Target, a DUF2255 family protein: MTPTTSPGTPTPPQRDGAAAGAGWSSTDLDRLGSAGELRIASRRADGSLRPFVIIWVTRVDDAIYVRSAHGVDNPWYRRALASGRGRISAGGVERDVRFEVPDASVHEAIDTASHAKYDRYGPGPVGAITGPHAWPATLRLVRGGLVD

Starting nanobody, numbered sequentially along the chain: QVQLVESGGGLVQPGGSLRLSCAASGFTFKYYIMNWVRQPPGKGLEWVSGISRDGGTKTYADSVEGRFTIIRDNDKKMVYLQMTSLKTEDTAVYYCAKDVFGNFDDSEFLRRLISEGQGTQVTVSS

Co-folded model of the target and the binder:
């Protein structure tokens, strides 16, 4: 039985529209999905940001994913996973984020979307972030709290 | 074959300026992020700066931000590091490196990136 939702469900009276850990707005999803590159930084234990690195970013449905081209031992990946928090900048979007390990079922969809977005750069760079060897080094970017 | 040739180093007094160059060949230059990495005397490698494929995003280590500028020319397959306000702490061998993604942090990881060049010596001394 399918749940029924009334048309015109009221929007919360918040300026950001979402609580911590909530999904991305449709505008943010469009901009992040279209952005060619993303700057990403993890936070240190004292809350300060580490320097940004430049990576690729892939949208699948309502979610945003990044991958390490150098596997799970790449310092930016390890630090992002360990701290669980950071900040991103891409496509005019700058947001605090949390980092999560994605559901295992999503990896082929990430591969397909990554090929569609990035094959123009040739098989070397795209091959570094697609396929089963790349799947373990994937993070889902979750938008942070109400304050950006 | 992949080749990165660094040049432009030299001896300079504190407060001086230098412009380093890196000529690239043997790969599709525009497909890669380019980096500058340095090795101070008796120390491990440290990342200095990175630049996106189209040159639109530039990143810098805290120790050089505001003093160094990274530039790339995809038509000429060149990357540059304009250094100003040089300090004795900037004394190092400087390497350029290519990568699919920027790396900025760990000397062990950086060593893999710099295998393609010989580096250029910058010495800042009175």
């Amino acid at each position: 039985m399918t749940p029924t939702t009334s048309p015109g469900t009221p929007t919360p009276p918040q300026r950001d529209g979402a609580a911590a850990g909530a999904g991305w707005s449709s505008t943010d999803l469009d901009r992040l999905g279209s952005a060619g590159e993303l700057r990403i930084a993890s936070r240190r234990a004292d809350g300060s940001l580490r320097p940004f690195v430049i990576i690729w970013v892939t949208r699948v449905d309502d979610a945003i994913y990044v991958r390490s081209a150098h596997g799970v031992d790449n310092p930016w990946y390890r630090r992002a996973l360990a701290s669980g928090r950071g900040r991103i900048s891409a496509g005019g979007v700058e947001r605090d984020v949390r980092f999560e390990v994605p559901d295992a079922s999503v990896h082929e969809a990430i591969d397909t979307a990554s090929h569609a977005k990035y094959d123009r750069y040739g098989p070397g760079p795209v091959g570094a972030i697609t396929g089963p060897h790349a799947w373990p080094a994937t993070l889902r970017l979750v938008r942070g709290g109400l304050v950006d | 074959q992949v080749q990165l040739v660094e040049s432009g180093g030299g001896l300079v007094q504190p407060g001086g300026s230098l412009r380093l160059s890196c000529a690239a060949s043997g790969f599709t230059f525009k497909y890669y992020i380019m980096n500058w990495v340095r090795q101070p005397p008796g120390k491990g490698l440290e990342w200095v700066s990175g630049i996106s494929r189209d040159g639109g995003t530039k990143t810098y280590a805290d120790s050089v931000e505001g003093r160094f500028t990274i530039i790339r020319d995809n038509d000429k397959k060149m990357v540059y590091l304009q250094m100003t306000s040089l300090k004795t702490e900037d004394t190092a061998v400087y390497y350029c490196a290519k990568d699919v993604f920027g790396n900025f942090d760990d000397s062990e990881f950086l060593r893999r990136l710099i295998s393609e060049g010989q580096g250029t010596q910058v010495t800042v001394s009175s």

Every structure and binding outcome here comes from computation, not measurement.

## Mutant 1: position 101

What does F101D do to the starting nanobody?

Prediction: Computed binding goes up sharply. F101 lies against the target's I55, W56, A69 and I129. D101 still touches I55 and A69, and adds hydrogen bonds to the target's N74, W76 and A69 backbone. These donors probably repay the cost of taking a carboxylate out of water. This mutant becomes the working design.

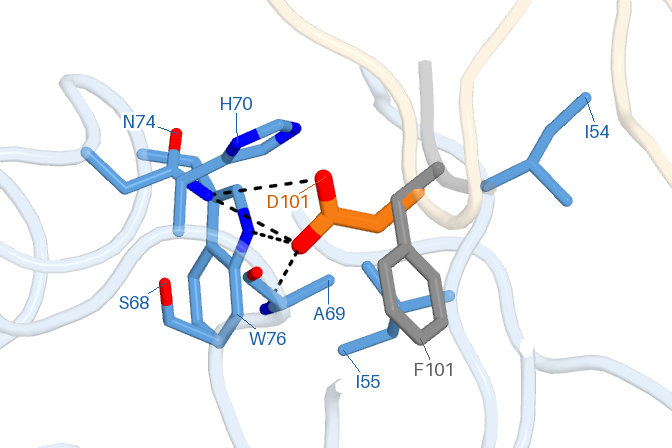
F101D near target I55, A69, N74 and W76, with the old side chain gray, the new one orange and target residues blue. The close-ups each come from a single predicted structure, whose polar contacts are dashed; some don't hold up in repeat predictions, and the text doesn't count them.

## Mutant 2: positions 30, 57 and 103

How does K30R+T57L+N103Q compare with the working design?

Prediction: It scores above it. L57 keeps the threonine's contact with target I54 and exchanges target R39 for E37. Q103 settles against target V53, which N103 only grazes, and R30 just reaches target Y121. Better nonpolar packing may help, but no single change can take the credit. All three join the working design.

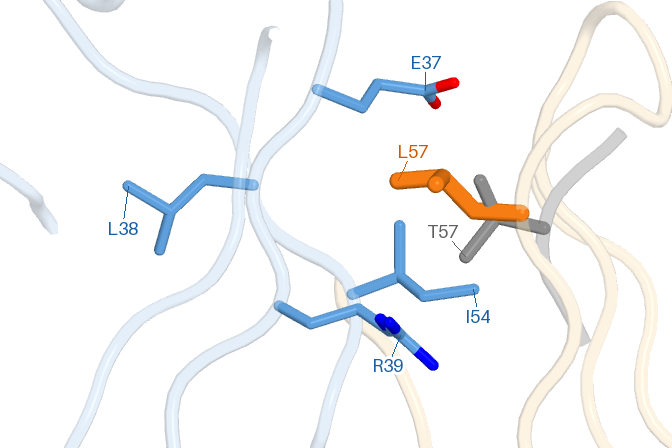
T57L with target E37, R39 and I54.

## Mutant 3: position 101

What follows from D101I?

Prediction: The change is predicted to impair binding. Isoleucine touches the same target residues as the original phenylalanine, but cannot make aspartate's hydrogen bonds to target A69, N74 and W76. Both hydrophobic residues trail aspartate, suggesting that this site rewards polar bonding over nonpolar coverage. D101 stays.

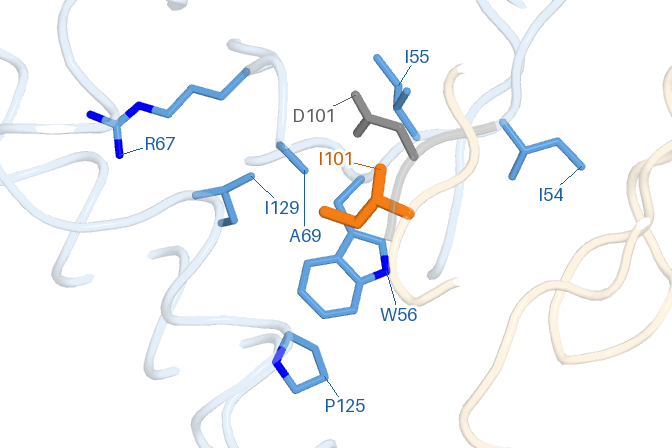
D101I with target I55, W56, A69 and I129.

## Mutant 4: position 104

Does the added hydroxyl of F104Y matter?

Prediction: Computed binding is about the same. In the working design, F104 touches target H70, N74 and P75. Tyrosine keeps P75 and otherwise shifts to target R50, V53, W76 and R79. The two arrangements seem to be of similar value, and the change is not adopted.

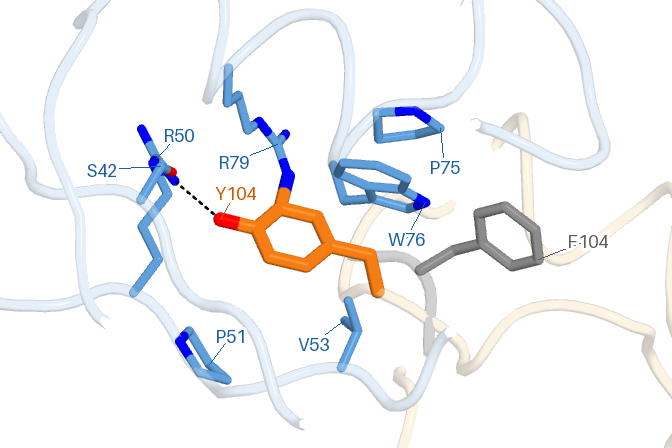
F104Y with target R50, V53, P75, W76 and R79.

## Mutant 5: positions 33, 53 and 109

How does the complex respond to I33V+R53F+F109Y?

Prediction: The combination is predicted to destabilize it greatly. F53 preserves arginine's packing against target E37, W56 and Y121, but loses the salt bridge to E37. V33 still meets target I54, while Y109 gives up target H70. The missing charge pair is a plausible cause, though this mutant does not isolate it. None of the changes is kept.

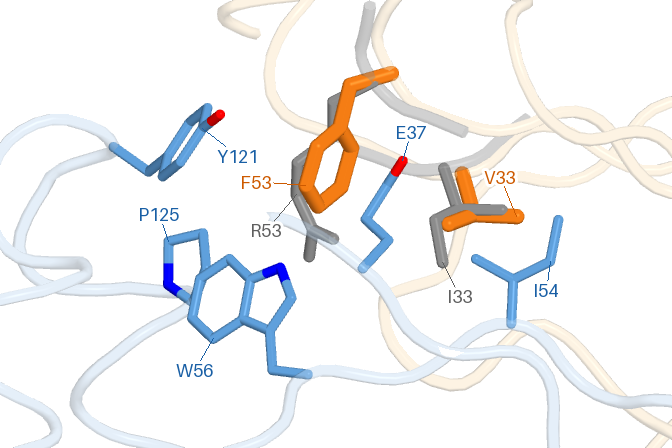
R53F and I33V with target E37, I54, W56 and Y121.

## Mutant 6: position 53

What happens with R53Y alone?

Prediction: Computed binding goes down steeply. Tyrosine retains the packing and the backbone hydrogen bond to target E37, and even adds a hydrogen bond to target W56. The salt bridge is again missing, which supports the inference that E37 needs a positive partner here. R53 stays.

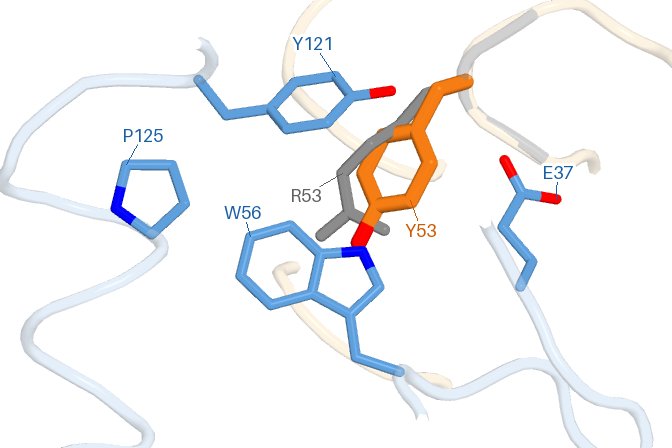
R53Y with target E37, W56 and Y121.

## Mutant 7: positions 101, 105 and 106

Where does D101S+D105Q+D106Y rank?

Prediction: It scores below the working design and is set aside. The short S101 only brushes the target, making none of aspartate's hydrogen bonds. Neutral Q105 loses the salt bridge to target R79, while Y106 touches target P75 as D106 does. Either polar loss could account for the decline.

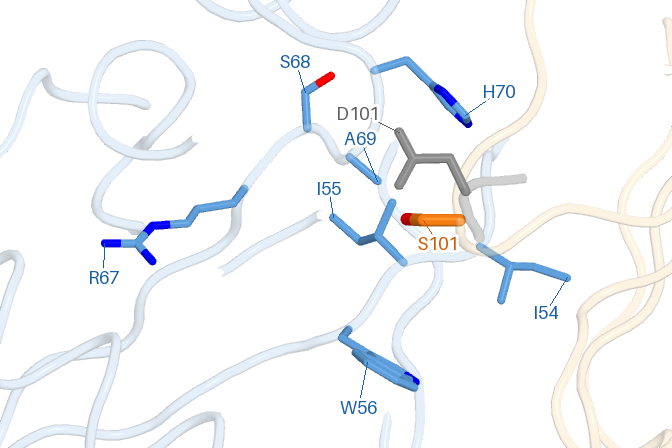
D101S with target I55, W56, A69 and H70.

## Mutant 8: position 30

What does the charge reversal R30E do?

Prediction: Computed binding is essentially unchanged. Arginine and glutamate both merely skim target Y121, so this position is probably too peripheral for its charge to matter. The working design keeps R30.

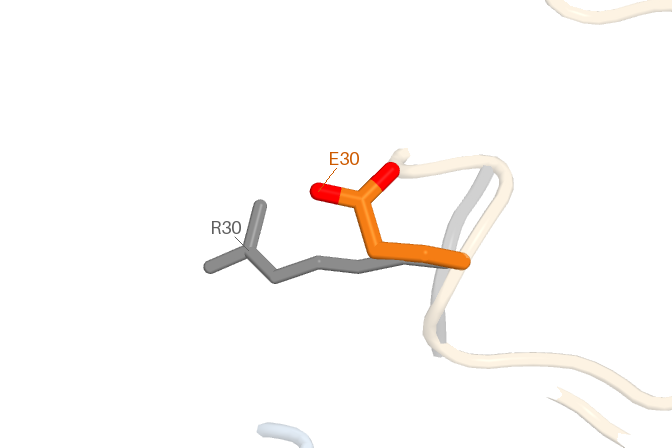
R30E, with no target residue close enough to be drawn.

## Mutant 9: positions 31, 51 and 99

How does Y31Q+I51V+D99T fare?

Prediction: It scores far below the working design. D99 hydrogen-bonds to target H70, whereas T99 has no lasting target contact. Q31 gains a hydrogen bond to the backbone of target Y121, but removes the ring that covers Y121 and G122. Binder position 51 remains at the fringe of target I54. The losses at 31 and 99 are the likelier causes, and all three changes are dropped.

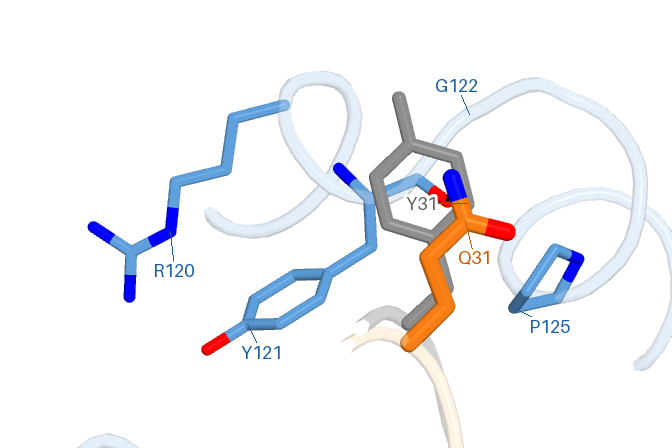
Y31Q with target R120, Y121 and G122.

## Mutant 10: positions 31, 33 and 52

What is the effect of Y31W+I33F+S52D?

Prediction: Together they are predicted to impair binding severely. The larger rings reach more of the target, W31 adding P123 and P125 and F33 adding E37. However, D52 trades serine's contact with target I54 for a negative charge near target E37, and the binder's R53 loses its packing and backbone hydrogen bond to that glutamate. Repulsion, crowding or both may outweigh the added surface. The working design stands.

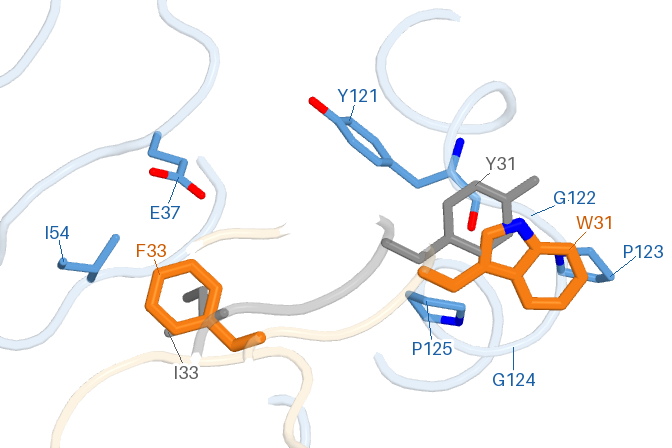
Y31W and I33F with target E37, I54, Y121, P123 and P125.

## Mutant 11: position 52

What does a positive charge, S52K, do at this position?

Prediction: Computed binding goes down a long way. Lysine keeps the contact with target I54 and reaches target E37 without forming a salt bridge, while the binder's L57 loses touch with E37. With the aspartate-bearing mutant also faring poorly, the site may simply suit a small, neutral residue. S52 stays.

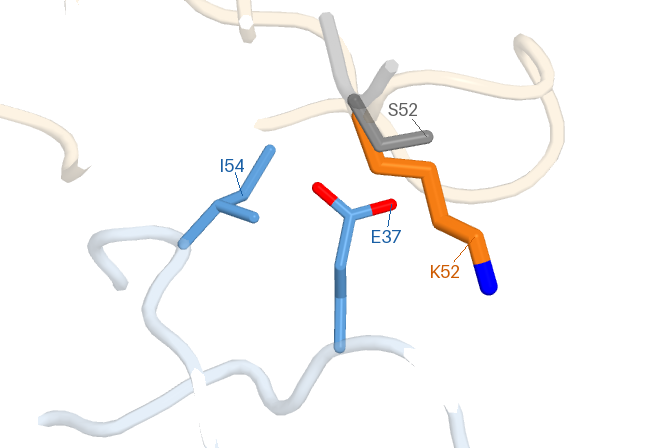
S52K with target E37 and I54.

## Mutant 12: position 102

What happens when G102I adds a side chain?

Prediction: It is predicted to destabilize the complex. G102 makes a backbone-to-backbone hydrogen bond with I54, on a target strand. Isoleucine rests against target V53 and I54 but loses that bond, and the binder's D101 loses its packing against target A69. Glycine probably lets the two backbones approach closely, and it is retained.

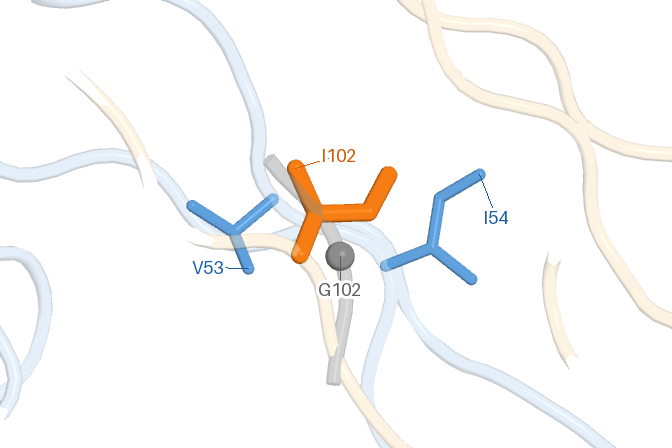
G102I with target V53 and I54.

## Mutant 13: positions 54, 99 and 109

How does D54N+D99Y+F109Y compare?

Prediction: This mutant scores below the working design. N54 removes a like charge near target E37, and Y109 gains a hydrogen bond to target H70. Y99, however, hardly reaches H70 and lacks aspartate's bond to it. Both mutants that replace D99 decline, which implicates that residue without isolating it. These changes are not carried forward.

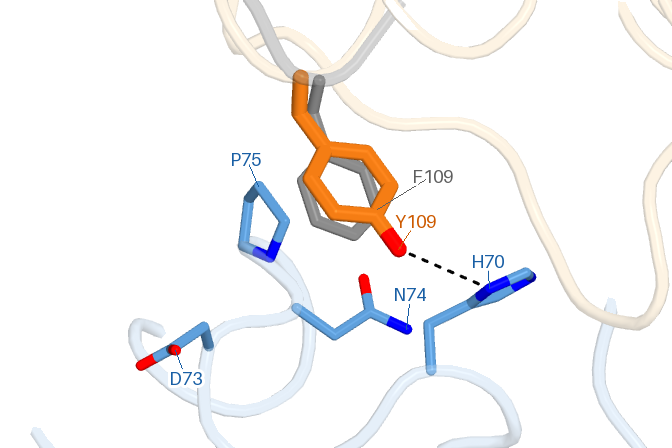
F109Y with target H70, N74 and P75.

## Mutant 14: position 104

What comes of removing the ring with F104A?

Prediction: The change is predicted to improve binding. Alanine keeps target P75, lets go of target H70 and N74, and touches target W76. Tyrosine also reaches W76 without any gain, so that contact alone does not explain the result. A small side chain may let the loop sit more easily against the target helix. A104 enters the working design.

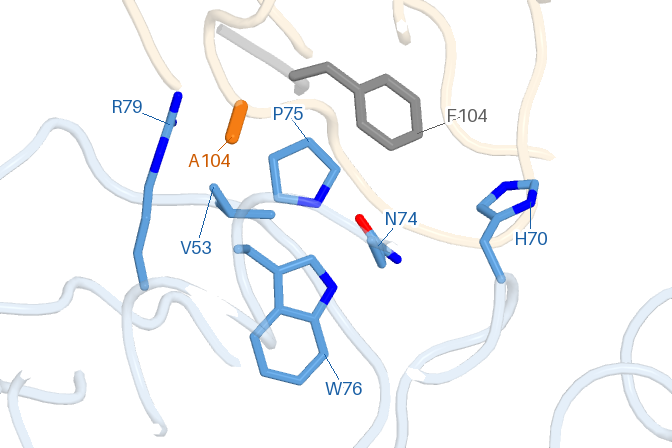
F104A with target H70, N74, P75 and W76.

## Mutant 15: position 103

Does Q103V make a difference?

Prediction: It scores about level with the working design. Glutamine and valine each make only glancing contact with target V53, so this side chain appears to contribute little. The binder's D101 loses its packing against target I55 at no evident cost. Q103 stays.

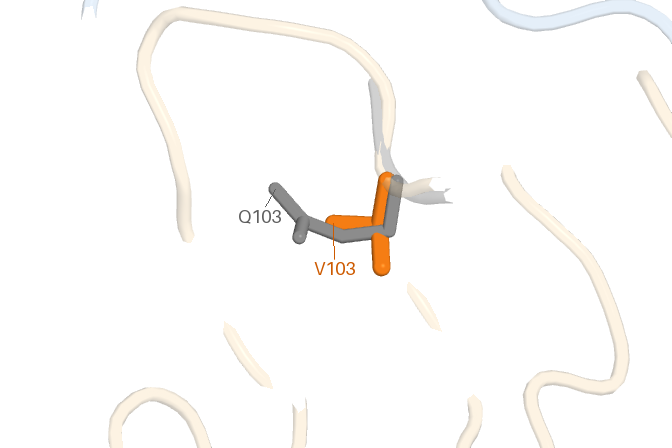
Q103V, with no target residue near enough to be shown.

## The final design

The best design is mutant 14, carrying K30R+T57L+F101D+N103Q+F104A. It scores far above the start, and its interface is predicted with confidence.

Final sequence: QVQLVESGGGLVQPGGSLRLSCAASGFTFRYYIMNWVRQPPGKGLEWVSGISRDGGLKTYADSVEGRFTIIRDNDKKMVYLQMTSLKTEDTAVYYCAKDVDGQADDSEFLRRLISEGQGTQVTVSS

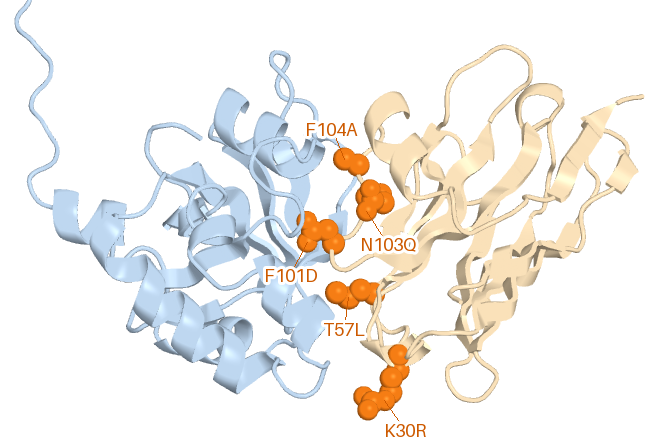
The final complex, with the target pale blue, the binder pale orange and side chains that differ from the start as orange spheres.

## What this target wants from a binder

The predictions favor well-placed polar groups most clearly at two binder positions: aspartate at 101, bonding to target A69, N74 and W76, and arginine at 53, pairing with target E37. They also favor small residues: serine at 52, glycine at 102 for the backbone bond to target I54, and alanine at 104 beside target P75 and W76.

Combined changes give less direct support to the binder's D99 at target H70, Y31 at target Y121, L57 at target I54 and D105 near target R79. Binder positions 30 and 103 tolerate the alternatives tried.

The predictions argue against hydrophobic residues at binder position 101, aromatics at 53, bulk at 102, and long or charged side chains at 52. Extra contact area is not expected to make up for a lost salt bridge or hydrogen bond at the key positions.